Engineer: The target is a RidA family protein from Halobacteria: MRQIETSEVAPSSAPLSQAIVEGDLVFASGQIPREPDGTIITGDIKEQTAQVMENLSSILEESGSSLDNVIKSTVFLTDTEHFDGFNDMYAKYMNEPYPARSAFIVASLARTEIDVEVEVIAKIDE

The starting binder is a nanobody: QVQLQESGGGLVQAGGSLRLSCAASGNIFFINYMGWYRQAPGKEREFVAAITKRGVTWYADSVKGRFTISRDNAKNTVYLQMNSLKPEDTAVYYCASGFRTYWGQGTQVTVSS

Backbone model:
């Protein structure tokens, strides 16, 4: 298994990798709306989702993959009111056929000031 | 350590057009997002438009169809093309990066009826 790290995404002090590659699969850690310099985005859900998707794209590209190669997305939101704005922004980054997806409303994320986290599994084109 | 410089504001008649520019300099390597915000007297600063480094854009409902945000990566410059201007578009327009971490000084846009 191979660890992935890119400076396009803020480093974390937590015991995690930005992604792990095993075989032709990429397992990306859940991304939060955090800019590469560590700044947390606390704006509306569209701003937060845009930063999350930019982070995932950077990680996947470093892994030899892309958002077009995502096969599963798992979405965590803090309120049902965020679904429409999240979907609008998410759809700007994803292409048909869309990956399989689970979406959940959670009481809180690890940072209480954020409203979205997304993790993905993608494949590497060979 | 990012510096933002707006330009292109001015006085214009209703129905007219303006093009705002925002040039970024300094430590811009990590900027994924640039946007335009505006503030009319006595009101809170409000979102206008945003663009990401991958070219994804979105707009406030009040400006959709009239304003277009774009970027020139070679010049590290973001533009706001404002068409069909209305008196309610009168405001100081601010460029921001890092989702409001860095701000320019603002440029006045005045739309006369």
């Amino acid at each position: 298994m191979r660890q992935i790290e890119t400076s396009e995404v803020a480093p974390s002090s937590a015991p995690l990798s930005q992604a792990i590659v095993e075989g032709d699969l990429v397992f990306a850690s859940g991304q939060i709306p955090r800019e590469p310099d560590g700044t947390i985005i606390t704006g509306d859900i569209k701003e937060q989702t845009a930063q999350v998707m930019e982070n995932l794209s950077s990680i996947l590209e470093e892994s030899g993959s892309s958002l077009d190669n995502v096969i599963k997305s798992t979405v965590f939101l803090t309120d049902t009111e965020h679904f429409d704005g999240f979907n609008d922004m998410y759809a700007k980054y994803m292409n048909e056929p869309y990956p399989a997806r689970s979406a959940f409303i959670v009481a809180s994320l690890a940072r209480t000031e954020i409203d979205v986290e997304v993790e993905v599994i993608a494949k590497i084109d060979e | 350590q990012v510096q933002l410089q707006e330009s292109g504001g001015g006085l214009v008649q209703a129905g007219g057009s303006l093009r705002l520019s925002c040039a970024a300099s300094g430590n811009i390597f990590f900027i994924n997002y640039m946007g335009w915000y505006r503030q009319a007297p006595g009101k809170e600063r409000e979102f206008v438009a945003a663009i990401t480094k991958r070219g994804v854009t979105w707009y406030a409902d009040s400006v959709k169809g009239r304003f277009t945000i774009s970027r020139d990566n070679a010049k590290n410059t973001v533009y706001l093309q404002m068409n069909s201007l209305k008196p309610e578009d009168t405001a100081v327009y601010y460029c921001a990066s890092g989702f409001r971490t860095y701000w320019g000084q603002g440029t006045q846009v005045t739309v006369s009826s």

Where do they meet?

Analyst: The nanobody covers a helical patch and nearby loops, with acidic target residues E8, E47, E54 and E61 alongside nonpolar ones such as I41, A50 and M89. Numbering runs sequentially along each chain, without an antibody scheme. All structures and binding effects here are computed rather than measured.

Engineer: Each trial mutates the incumbent, our best binder so far. Tell me whether G98→H affects binding.

Analyst: It isn't predicted to. G98 in CDR3 only grazes target E35 and I41. Histidine rests against E35, but with contacts also shifting elsewhere there is no net benefit, so glycine stays.

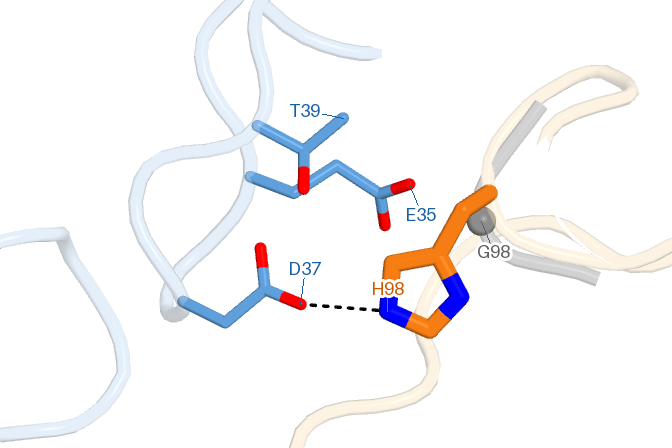
G98→H near target E35, D37 and T39, with the old side chain gray, the new one orange and target residues blue. Each close-up shows one of several predicted models, with close polar atoms joined by dashes; some don't hold up in repeat predictions, and the text doesn't count them.

Engineer: Is the binder improved by R100→Y?

Analyst: It appears not; predicted binding is about the same. This CDR3 arginine forms a salt bridge with target E47, which tyrosine only brushes. The contacts don't explain why that loss is tolerated. Arginine stays.

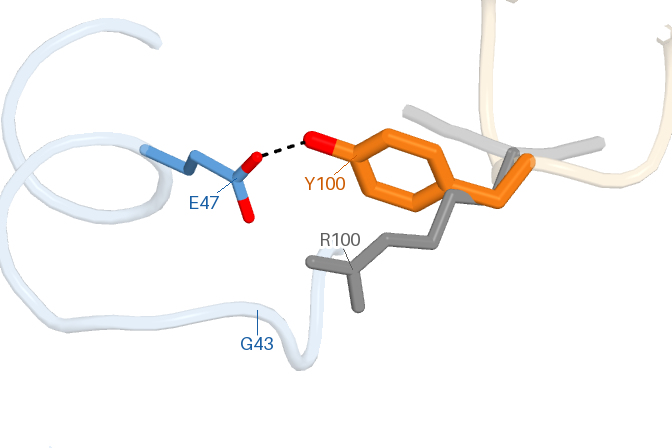
R100→Y beside target G43 and E47.

Engineer: What does K53→S do to binding?

Analyst: It weakens predicted binding. K53 in CDR2 pairs with target E8, whereas serine loses that salt bridge and hardly reaches target E54. Lysine's length and positive charge probably both suit this spot, and it remains.

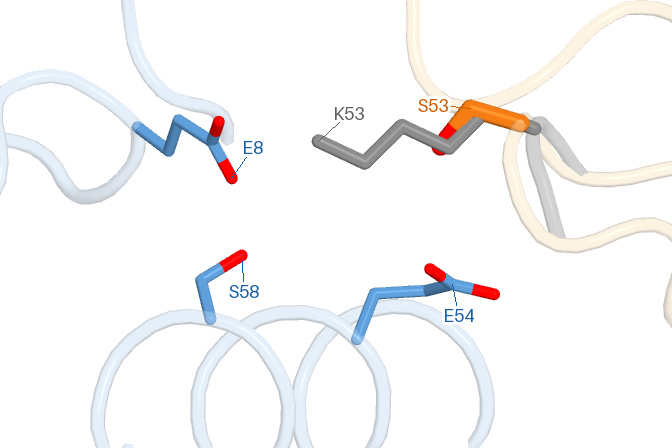
K53→S with target E8, E54 and S58.

Engineer: Classify V56→W as affinity-enhancing, affinity-reducing or neutral.

Analyst: Strongly affinity-reducing, by prediction. V56 in CDR2 nestles against target K92 and Y93. With tryptophan, the binder cannot be placed reliably, so there are no new contacts to interpret. The large ring may simply not fit. Valine stays.

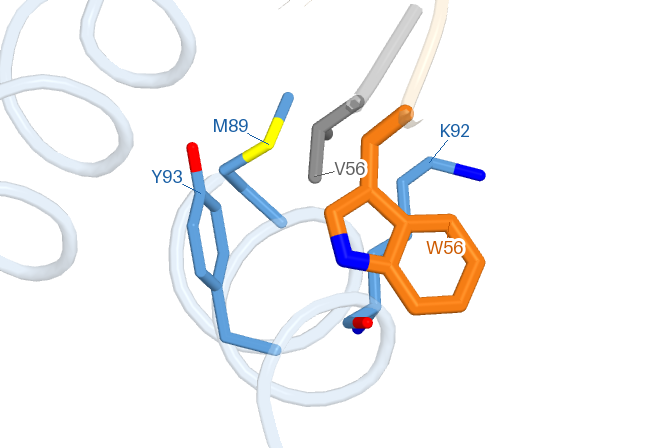
V56→W with target M89, K92 and Y93.

Engineer: Tell me whether T57→Y affects binding.

Analyst: It doesn't appear to in the predictions. Both residues at this CDR2 position hydrogen-bond to target K92 through their backbone, which may be why the side chain matters little. The incumbent stands.

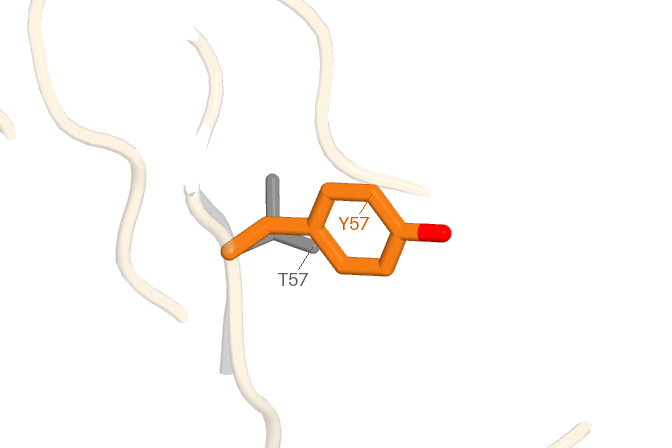
T57→Y, with no target residue near enough to draw.

Engineer: Is the binder improved by F99→W?

Analyst: It appears so; predicted binding improves, and this becomes the incumbent. F99 in CDR3 lies against target I41 and E47. Tryptophan keeps both, extends to E35, A50 and Q51, and hydrogen-bonds to Q51. Its broader ring, with an NH donor, plausibly suits this partly polar surface. Elsewhere, binder R54 gains a salt bridge to target E8, while binder W58 loses contact with target K46 and E47.

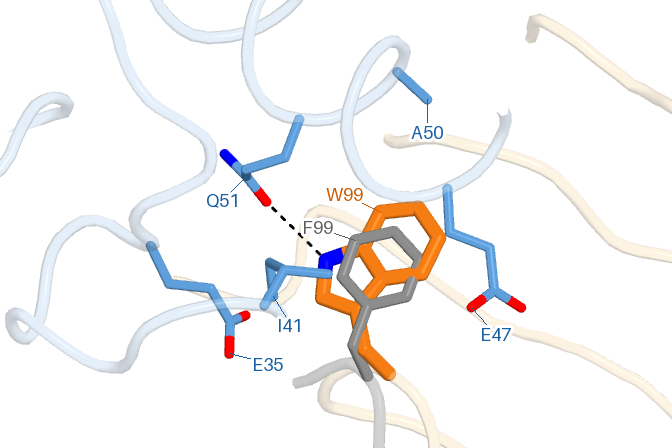
F99→W among target E35, I41, E47, A50 and Q51.

Engineer: What does R100→S do to binding?

Analyst: It weakens modelled binding, so arginine remains. The salt bridge to target E47 disappears, and serine makes no lasting contact. Since tyrosine is tolerated here, albeit in the starting design, side-chain size may matter as well as charge.

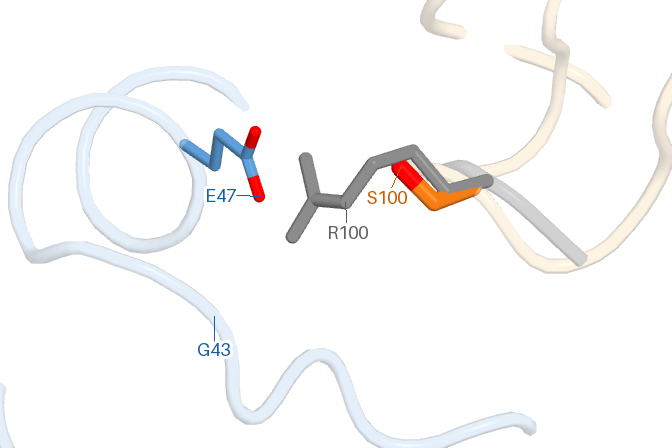
R100→S beside target G43 and E47.

Engineer: How would you classify T101→R?

Analyst: As affinity-enhancing in the predictions, so it joins W99 in the incumbent. T101 in CDR3 has no consistent contact with the target. Arginine forms salt bridges with target E35 and D37, and both touches and hydrogen-bonds to T39. A long, positive side chain seems to reach an acidic loop that threonine cannot. The gain comes despite binder T57 losing its bond to target K92.

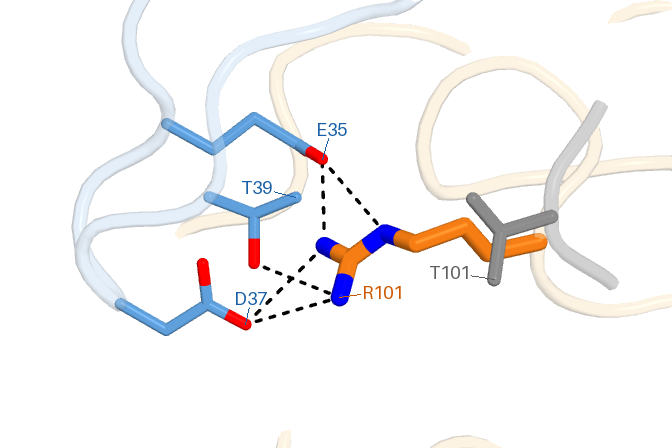
T101→R with target E35, D37 and T39.

Engineer: Tell me whether F30→N affects binding.

Analyst: It seems to: computed binding weakens. F30 in CDR1 leans on target P36. Asparagine still touches P36 and adds target E8, but a small amide is probably a poor substitute for an aromatic face against proline's ring. Phenylalanine stays.

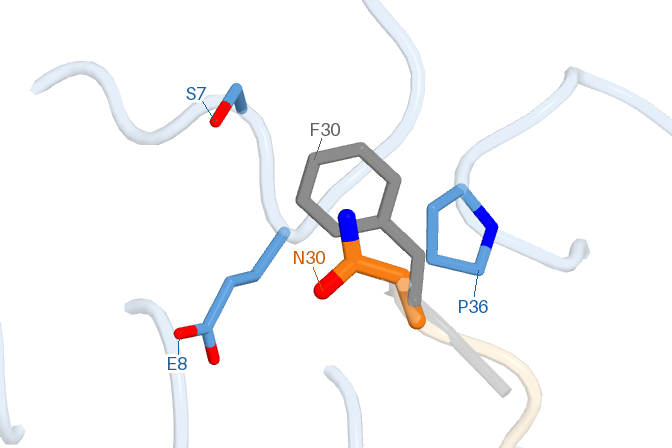
F30→N near target S7, E8 and P36.

Engineer: Is the binder improved by R54→M?

Analyst: Apparently not; predicted binding holds level, and the incumbent stands. R54 in CDR2 makes salt bridges to target E54 and E61 and hydrogen bonds to S57 and S58. Methionine gives those up, but keeps the backbone hydrogen bond to target E54 and the packing against E54 and S57. It also reaches target L67 and Y93, and that nonpolar contact may compensate.

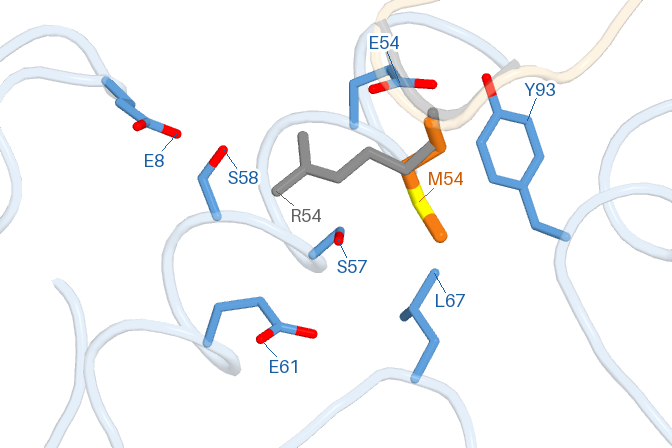
R54→M with target E54, S57, E61, L67 and Y93.

Engineer: What does R54→L do to binding?

Analyst: Nothing notable is predicted, so arginine stays. Leucine also sheds arginine's polar side-chain bonds, keeps the backbone bond, and sits against target E54, S57 and Y93. Binder F29 gains contact with target E8. Again, packing seems able to stand in for charge.

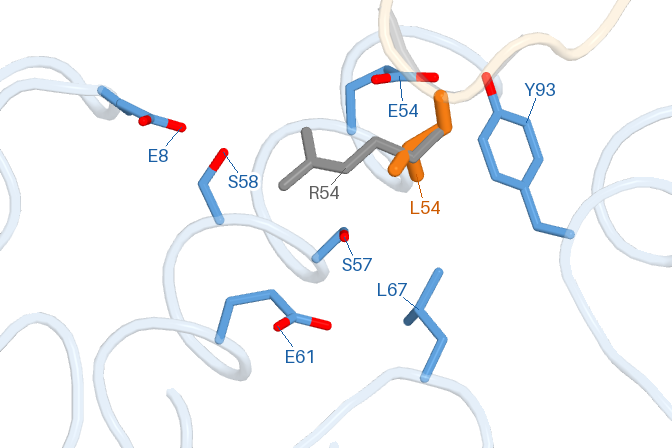
R54→L with target E8, E54, S57, E61 and Y93.

Engineer: Classify the effect of F30→W on affinity.

Analyst: Neutral, as modelled. Tryptophan rests on target P36 just as phenylalanine does. Either aromatic ring seems to serve, with no reward for extra bulk, so F30 remains.

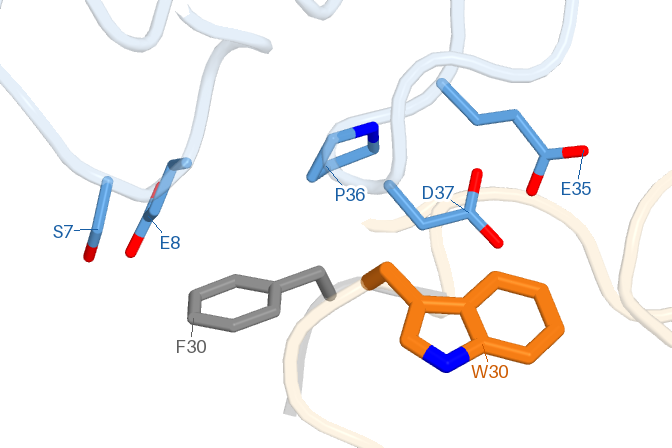
F30→W near target S7, E8, E35, P36 and D37.

Engineer: Tell me whether T52→M affects binding.

Analyst: It seems to: predicted binding improves, and M52 joins W99 and R101 in the incumbent. T52 in CDR2 touches target E54 and hydrogen-bonds to it and to Y93. Methionine drops those bonds and lies against both A50 and E54, so a longer nonpolar chain may fit this helix face better. Other contacts shift too: binder T57 regains its bond to target K92, binder W99 loses packing against target A50 and Q51, and binder R101 loses its hydrogen bond to target T39.

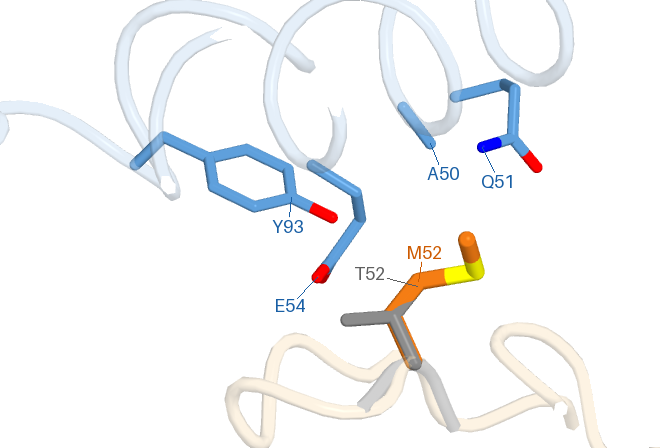
T52→M with target A50, Q51, E54 and Y93.

Engineer: Is the binder improved by R54→G?

Analyst: It appears not; computed binding worsens, and arginine stays. Glycine retains only the backbone bond to target E54, losing the packing, the other hydrogen bonds and the salt bridges to E8, E54 and E61. Given that methionine and leucine are tolerated, lost packing or added backbone flexibility is a likelier cause than lost charge alone.

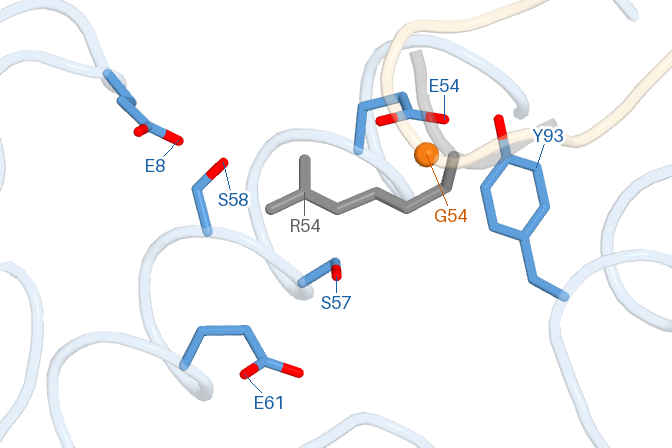
R54→G with target E8, E54, S57, S58 and E61.

Engineer: What does R100→D do to binding?

Analyst: It is predicted to weaken binding, so the incumbent stands. Aspartate loses the salt bridge to target E47 and finds no stable replacement. Repulsion between the two acids may contribute, but uncharged serine also does worse, so shortness could be enough.

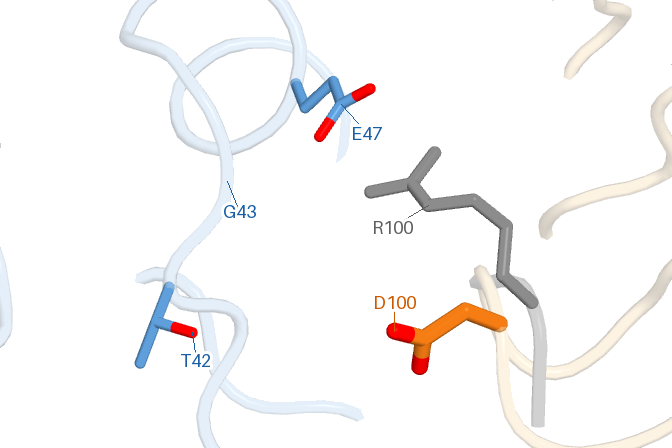
R100→D beside target T42, G43 and E47.

Engineer: How does F29→L classify?

Analyst: As neutral for predicted affinity. F29 in CDR1 only skims target S7, and leucine skims S7 and P36. Despite some shifts elsewhere, the position seems too peripheral for this swap to matter. Phenylalanine stays.

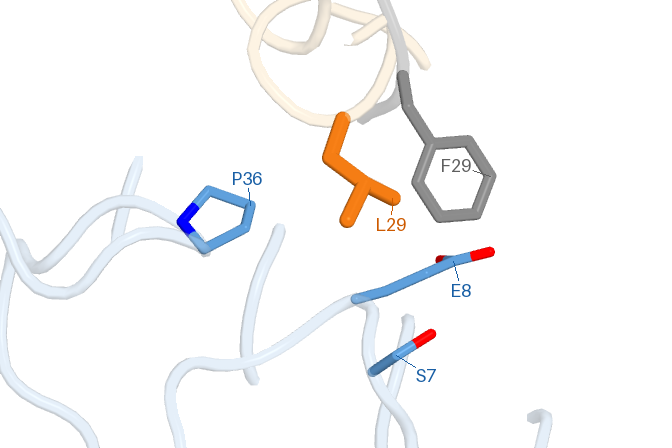
F29→L near target S7, E8 and P36.

Engineer: Tell me whether R54→Y affects binding.

Analyst: It doesn't appear to; modelled binding holds steady, and arginine remains. Tyrosine forfeits the salt bridges but keeps the backbone bond to target E54, hydrogen-bonds to target E8 and S58, and lies along E54, S57, S58 and E61. This again suggests that a substantial side chain can serve without a charge.

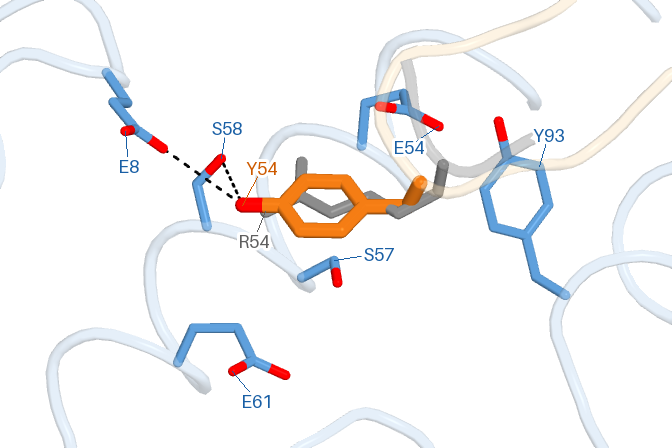
R54→Y with target E8, E54, S57, S58 and E61.

Engineer: Which design comes out best overall?

Analyst: The one carrying F99→W, T101→R and T52→M. It is predicted to bind far better than the start, with a confidently modelled interface.

Its sequence is: QVQLQESGGGLVQAGGSLRLSCAASGNIFFINYMGWYRQAPGKEREFVAAIMKRGVTWYADSVKGRFTISRDNAKNTVYLQMNSLKPEDTAVYYCASGWRRYWGQGTQVTVSS

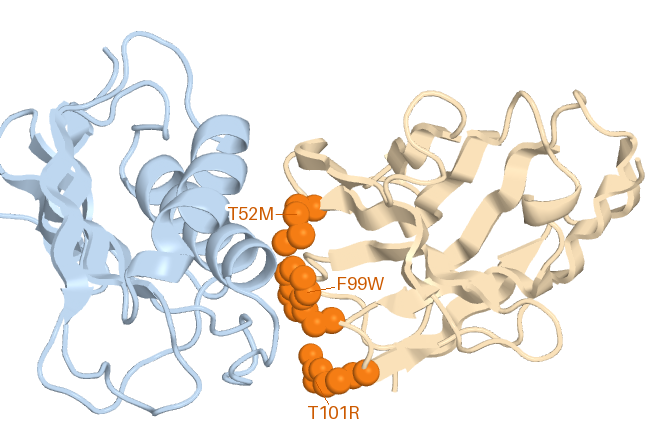
The whole final complex, with the target pale blue, the binder pale orange and the side chains that differ from the start as orange spheres.

Engineer: So what does this target want from a binder?

Analyst: The predictions favor positive charges that reach its acidic loops, together with packing along its helices. In CDR3, that means tryptophan at 99 against target I41, E47 and Q51, arginine at 101 for target E35 and D37, and a large residue at 100 near target E47.

In CDR2, they favor methionine at 52 over target A50 and E54, lysine at 53 for target E8, and a sizeable side chain at 54, whether charged, aliphatic or aromatic. Binder V56 and W58 supply further packing, though W58 is never varied. In CDR1, they favor an aromatic ring at 30 against target P36.

The binder changes they argue against are serine at 53, glycine at 54, asparagine at 30, serine or aspartate at 100 and, most strongly, tryptophan in place of the compact valine at 56.